Student: The target is chemotaxis protein CheW from Sphingomonadales: MNRQVLLVQLAGQRVAFPAIDVDSVVDLETIMPVPGVPPHILGLSTLRSRAVTVIDCAQLLGRERGRLHESRRAAVCAVGGHDYALLVDAVEDVCVTVTQPSPIPGGAGAHWSEISAGLVETKAGSAMLVDPKAFVSVPGEDPAGEFH

The starting nanobody, numbered sequentially, is: QVQLVESGGGSVQAGGSLRLSCAASGRTFLIIFAAWFRQAPGKERENVAVILSDGPKTYYAESVKGRFTISRDNAKNTVYLQMNSLKPEDTAVYYCAALVALRENGGKTTDKVYWGQGTQVTVSS

Here is the predicted structure of the unmutated complex.
């Protein structure tokens, strides 16, 4: 079935997030680092005067953190009653997929095969279909432990 | 527009305890989250603890986990750092930082980071 997706640029690839899984797209102004968390947790920022946890999606995909100063664009999703801001390199558009997911070519690397449901076609071209919650549910993070 | 003032620093023998306070004052504001940082001479500043505004969620650097406790008193707009089992390597200037939502003239709200001036903690062996 065709689905509505948010197209973003992330770690050199076009990525499609199902639009139903993204609450909003924002520009983050300030990110405060947080100690004692995995490296992909960049820190905390704010959305409408509430704290959001900032995820460095490119780092989970193997890219160096130094590129973050160039983009503060994020897709916001809620997991376990908490808001997460998923940093991306750029936001393109919202469009509709025209194919079902197909296998990712073998040269895409292990990081992408672990998180993507496959390639989809859109009017803007091919994109890797990714559930944005995959960037939040990494080892070592416990949403219930947030109230400790 | 918002001022953070740290207090409670001083000298203590290793194994001792200190409680730092960070009092926030100013016109209409809300602390969204607050943090304690420290900087020893010749070292880079490091974040040691963070607390969110809405609940008990806290984060600690591994070097202080189990020994330091960050807390807040919303009625007093004050953030605390309880430091127990202090070690000589905890010697540093400790800084409070807060990300604050301000309501400015004209009704706009801005989010801004404020820093205190720091308080010295010295732990002797």
């Amino acid at each position: 079935m065709n689905r509505q997706v948010l197209l973003v640029q992330l770690a050199g690839q076009r990525v499609a997030f199902p639009a139903i899984d993204v609450d909003s797209v924002v520009d983050l102004e300030t990110i405060m680092p947080v100690p004692g968390v995995p490296p992909h947790i960049l820190g905390l920022s704010t959305l409408r005067s509430r704290a959001v946890t900032v995820i460095d999606c490119a780092q989970l995909l193997g890219r160096e953190r130094g590129r973050l100063h160039e983009s503060r664009r994020a897709a916001v999703c809620a997991v376990g009653g908490h808001d997460y801001a998923l940093l991306v390199d750029a936001v393109e558009d919202v469009c509709v997929t025209v194919t079902q997911p197909s296998p990712i070519p073998g040269g895409a690397g292990a990081h992408w095969s672990e998180i993507s449901a496959g390639l989809v076609e859109t009017k803007a071209g091919s994109a890797m279909l990714v559930d944005p919650k995959a960037f939040v549910s990494v080892p070592g993070e416990d949403p219930a432990g947030e109230f400790h | 527009q918002v001022q953070l003032v740290e207090s409670g620093g001083g000298s203590v023998q290793a194994g001792g305890s200190l409680r730092l306070s960070c009092a926030a004052s100013g016109r209409t504001f809300l602390i969204i989250f607050a943090a304690w940082f420290r900087q020893a001479p010749g070292k880079e500043r490091e974040n040691v603890a963070v607390i969110l505004s809405d609940g008990p969620k806290t984060y600690y650097a591994e070097s202080v986990k189990g020994r330091f406790t960050i807390s807040r008193d919303n009625a007093k707009n004050t953030v605390y750092l309880q430091m127990n089992s202090l070690k000589p390597e905890d010697t540093a200037v400790y800084y409070c930082a807060a990300l604050v939502a301000l309501r400015e003239n004209g009704g706009k709200t801005t989010d801004k980071v404020y820093w205190g001036q720091g308080t010295q903690v010295t732990v002797s062996s």

Tutor: All structures and binding outcomes here are computed predictions rather than measurements.

Student: Can Val113Ile be regarded as beneficial for engaging the target?

Tutor: Yes, it is predicted to be beneficial, and becomes the baseline. The contacts don't explain why: in CDR3, valine rests against the target's Met32, whereas isoleucine only grazes it, and the binder's Phe33 loses contact with CheW's Ser45.

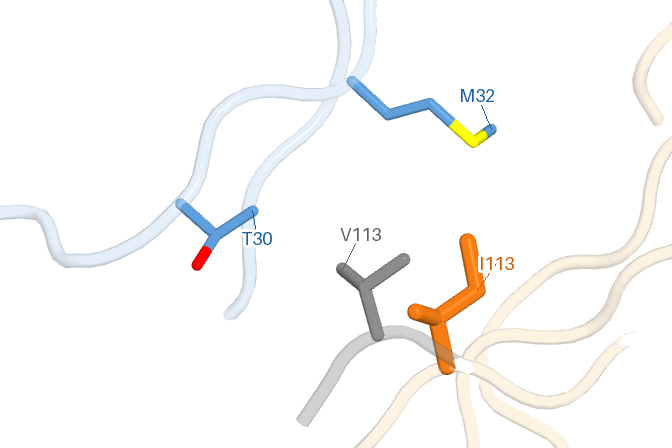
Val113Ile near the target's Thr30 and Met32, with the old side chain gray, the new one orange and target residues blue. Dashes in these pictures mark polar contacts in a single prediction; the text goes by what most predictions agree on, which may be fewer bonds.

Student: Is Ile32Val+Asp111Ser likely to harm binding?

Tutor: Yes, the prediction is far worse, with no reliable pose. In the baseline, CDR1's Ile32 lies against the target's Thr46, Ser49, Arg50 and Ala51, while CDR3's Asp111 hydrogen-bonds to Thr46. Both replacements are shorter, so either might fall short of its partners.

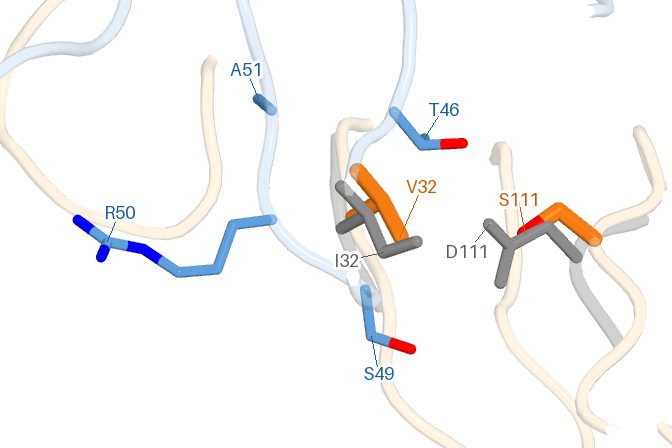
Ile32Val+Asp111Ser laid onto the baseline pose, beside the target's Thr46, Ser49, Arg50 and Ala51.

Student: Does binding get worse or better with Lys57Leu+Ile113His?

Tutor: Much worse, most likely; the model cannot place the binder confidently. CDR2's Lys57 only brushes the target's Glu146 and Phe147, as Ile113 does Met32. Losing a charge near glutamate, or putting a polar ring beside methionine, could be responsible.

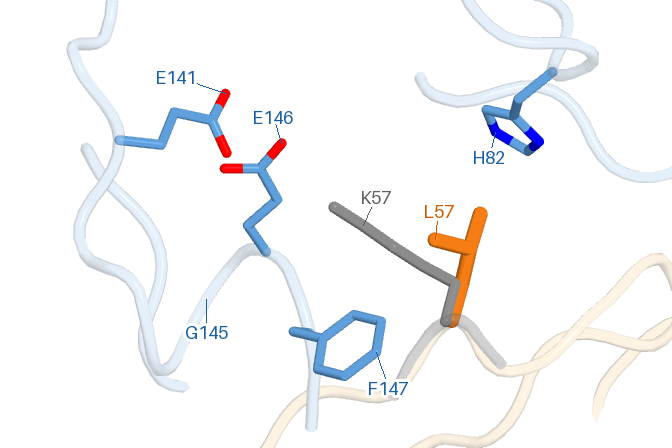
Lys57Leu laid onto the baseline pose, near the target's His82, Glu146 and Phe147.

Student: In the model, does Ile32Leu+Ala35Phe+Asp111Pro tighten or loosen the complex?

Tutor: It loosens the modelled complex greatly, leaving no dependable pose. Leucine reshapes the CDR1 contact around the target's Thr46, phenylalanine adds bulk where Ala35 skims the target's Met32, and proline cannot make Asp111's hydrogen bond. Their effects can't be separated.

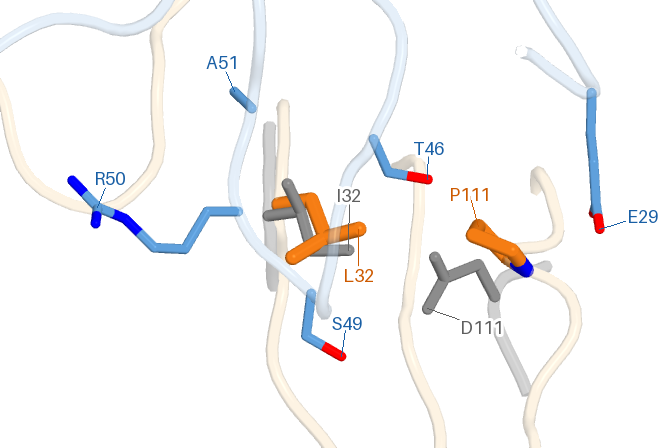
Ile32Leu and Asp111Pro laid onto the baseline pose, near the target's Thr46, Ser49 and Ala51.

Student: Does Leu52Lys+Lys57Arg+Thr58Ser leave binding unchanged?

Tutor: No, predicted binding drops sharply, and no convincing pose emerges. All three lie in CDR2, where Leu52 meets the target's Leu44 and Ala51, and Thr58 meets its His148. A charge against that nonpolar pair is a plausible culprit, though it isn't isolated.

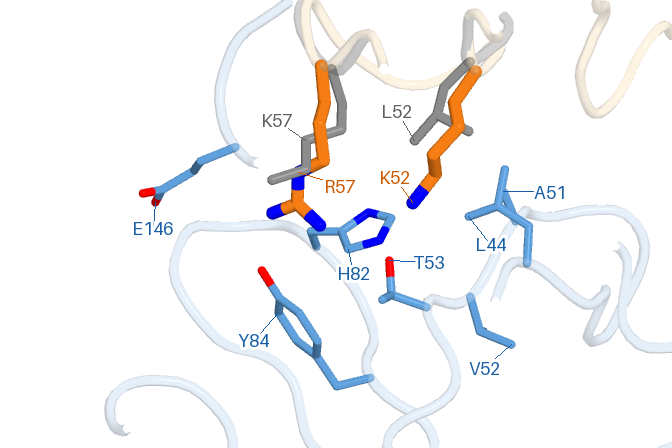
Lys57Arg and Leu52Lys laid onto the baseline pose, near the target's Leu44, Ala51, Thr53 and His82.

Student: Can Phe33Tyr+Leu52Ile+Leu99Arg be considered beneficial?

Tutor: No, it is predicted to be highly detrimental, with the binder's placement uncertain. Phe33 sits against the target's Met32 and Leu44, Leu52 against Leu44 and Ala51, and CDR3's Leu99 against Thr46. An added hydroxyl, altered branching and a new charge could each disturb this largely hydrophobic packing.

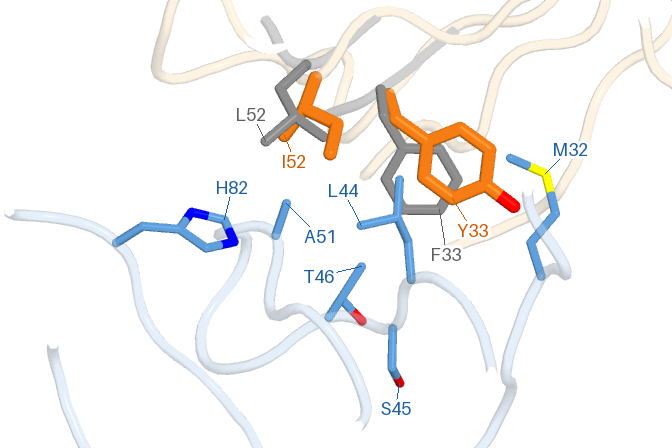
Phe33Tyr and Leu52Ile laid onto the baseline pose, beside the target's Met32, Leu44 and Ala51.

Student: Is Asp111Ser alone likely to be harmful?

Tutor: Yes, likely very harmful; no trustworthy pose remains. Serine is shorter and uncharged, and presumably cannot reproduce aspartate's hydrogen bond to the target's Thr46. This change alone could account for the Ile32Val+Asp111Ser result, so valine's effect stays unknown.

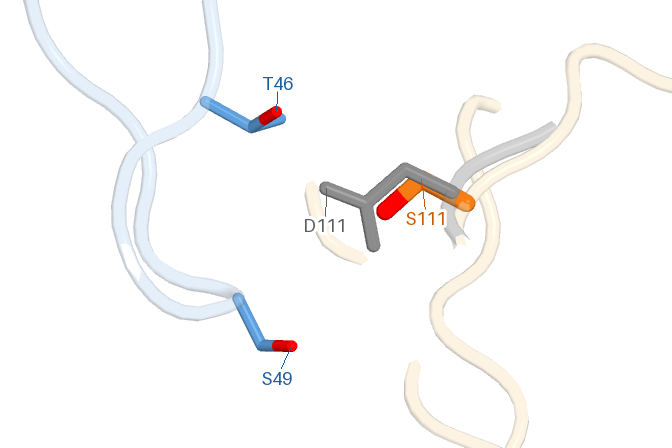
Asp111Ser laid onto the baseline pose, near the target's Thr46 and Ser49.

Student: Is binding worse or better with Gly55Asp+Lys57Arg?

Tutor: Better, most likely, and this becomes the baseline. In CDR2, Gly55 has no consistent partner and Lys57 only glancing ones. Now both replacements contact the target's His82, and Arg57 hydrogen-bonds to its Thr53. Arginine's long reach and several donors may suit this polar spot, although either change could supply the gain.

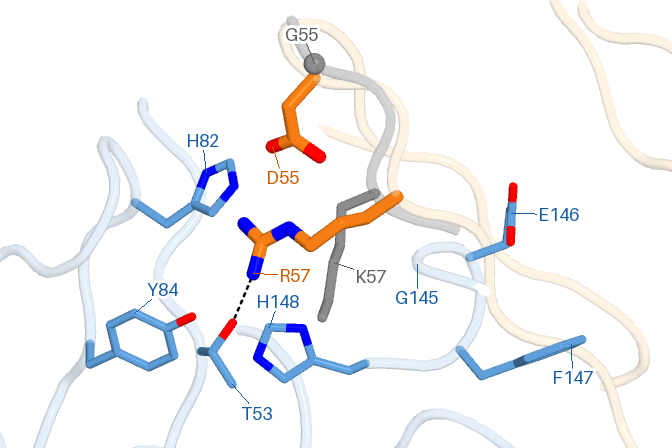
Lys57Arg and Gly55Asp near the target's Thr53, His82 and Glu146.

Student: Does Phe33Ala+Asp54Glu+Lys108Ile tighten or loosen the complex?

Tutor: It tightens the modelled complex greatly, and is carried forward. Ala33 only grazes the target's Met32 and Leu44, where phenylalanine made full contact. However, the binder's Ala35 and Leu99 now settle against Met32, and its Val50 against Pro35, while Ile32 loses the target's Arg50.

Removing the ring may let the surfaces nest more closely. Binder positions 54 and 108 have no stable target contact before or after, but their contribution can't be excluded.

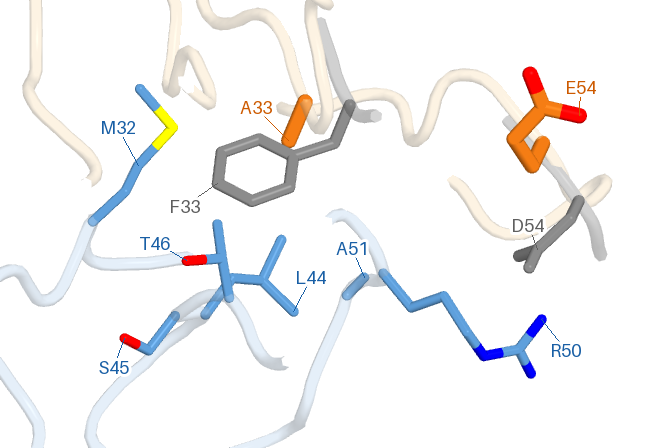
Phe33Ala and Asp54Glu, with the target's Met32, Leu44 and Thr46.

Student: Does Lys112Arg leave binding unchanged?

Tutor: Yes, predicted binding is about the same, so the baseline keeps lysine. Both side chains are positive, and this CDR3 position makes only marginal contact with the target's Thr30 either way.

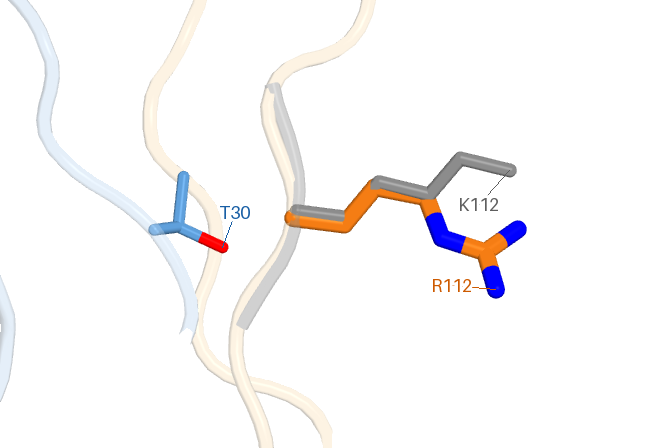
Lys112Arg beside the target's Thr30.

Student: Can Leu99Phe+Asp111Arg be regarded as beneficial?

Tutor: No, it is predicted to be strongly detrimental. Leu99 spans the target's Thr30, Met32, Leu44, Ser45 and Thr46; phenylalanine loses Leu44. Arg111 keeps a hydrogen bond to Thr46 and adds one to the backbone of CheW's Arg48, but gives up aspartate's bonds to Thr30. Those losses may outweigh removing the like-charge pairing between Asp111 and the target's Glu29.

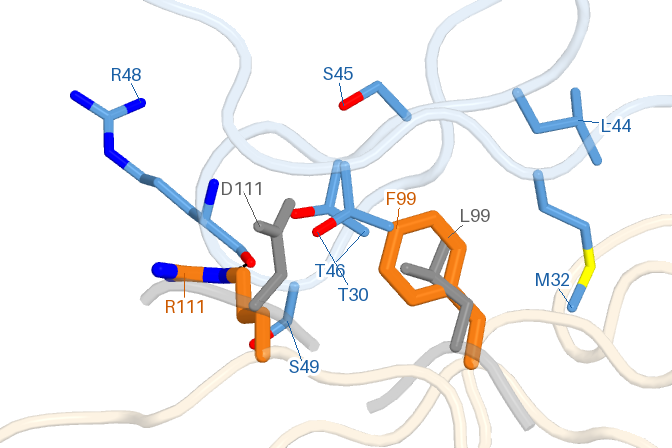
Leu99Phe+Asp111Arg among the target's Thr30, Met32, Leu44, Thr46 and Arg48.

Student: Is Leu52Pro+Tyr59Pro likely to hurt binding?

Tutor: Yes, severely, in the prediction. Pro52 keeps the target's Leu44 but loses Ala51. Tyr59 covers the target's Val34, Pro35 and Val37, whereas proline trades Val37 for Phe147. The binder's Leu99 also loses Leu44. Although Arg57 gains a hydrogen bond to CheW's His82 and contact with Phe147, two prolines probably strain CDR2 and thin its hydrophobic cover.

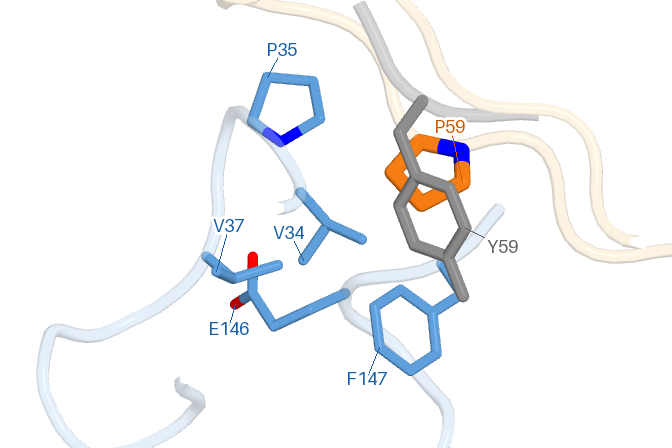
Tyr59Pro beside the target's Val34, Pro35, Val37 and Phe147.

Student: Does binding get worse or better with Ala33Met+Ala98Leu?

Tutor: Far worse, most likely. Met33 reaches the target's Leu44 and Ala51, but CDR3's Leu98 loses alanine's light touch on Met32. The binder's Ala35, Val50 and Leu99 also part from CheW's Met32, Pro35 and Thr30, respectively. Extra bulk at either position may prop the surfaces apart.

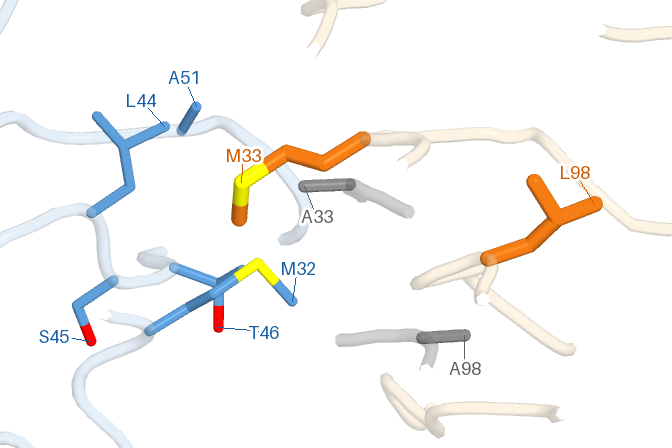
Ala33Met+Ala98Leu near the target's Met32, Leu44 and Ala51.

Student: In the model, does Ala33Thr+Tyr59Phe+Leu99Asp tighten or loosen the complex?

Tutor: It loosens the modelled complex drastically, and the pose becomes unreliable. Threonine enlarges position 33, and phenylalanine removes Tyr59's hydroxyl. Aspartate is the likeliest problem, putting a charge where Leu99 meets the target's Met32 and Leu44, but that remains an inference.

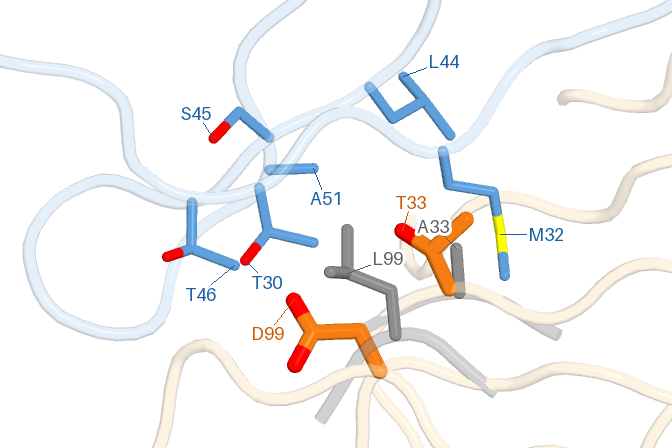
Leu99Asp and Ala33Thr laid onto the baseline pose, near the target's Met32, Leu44 and Thr46.

Student: Does Ile32Leu+Ala97Gly+Thr109Val leave binding unchanged?

Tutor: No, predicted binding falls steeply. Leu32 retains the target's Thr46 and Ser49 but swaps Ala51 for Arg50. In CDR3, position 97 still skims the target's Met32, and position 109 shifts its faint contact from Ser49 to Arg48. These small differences don't explain so large a drop.

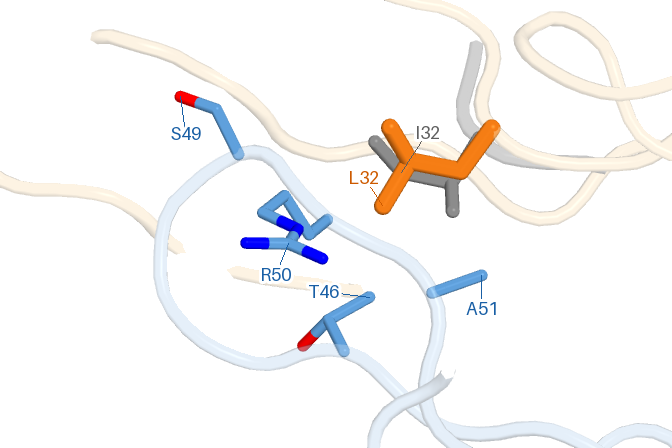
Ile32Leu beside the target's Thr46, Ser49, Arg50 and Ala51.

Student: Which design comes out best?

Tutor: The one carrying Phe33Ala+Asp54Glu+Gly55Asp+Lys57Arg+Lys108Ile+Val113Ile. It is predicted to bind far better than the start, with a confidently modelled interface.

Its sequence is: QVQLVESGGGSVQAGGSLRLSCAASGRTFLIIAAAWFRQAPGKERENVAVILSEDPRTYYAESVKGRFTISRDNAKNTVYLQMNSLKPEDTAVYYCAALVALRENGGITTDKIYWGQGTQVTVSS

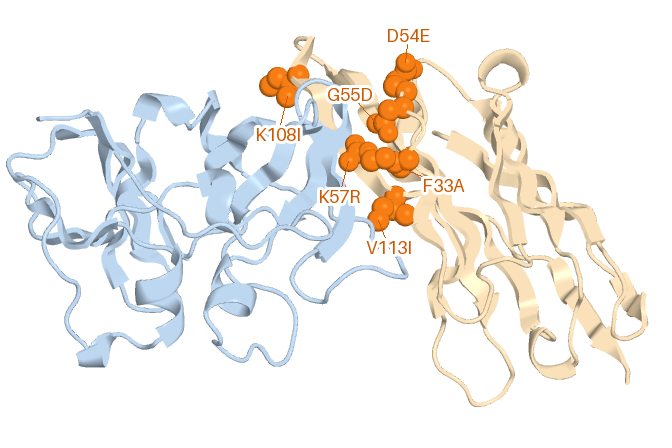
The final complex, with the target pale blue, the binder pale orange and side chains that differ from the start as orange spheres.

Student: What does this target want from a binder?

Tutor: The predictions favor close, hydrophobic packing around CheW's Met32 and Leu44, supplied by the binder's Ala35, Leu52, Leu99 and Ile113, apparently with a small residue at 33. Binder Ile32 covers the target's Thr46, Ser49 and Ala51, while binder Val50 and aromatic Tyr59 cover the Val34 to Val37 loop.

They also favor well-placed hydrogen bonds: binder Asp111 to the target's Thr30 and Thr46, Arg57 to Thr53, and framework Asn47 to the backbone of Pro33. Keeping Asp111 has the most direct support. Combined changes suggest, less certainly, avoiding charges at binder positions 52 and 99, prolines at 52 and 59, and extra bulk at 33, 35 and 98.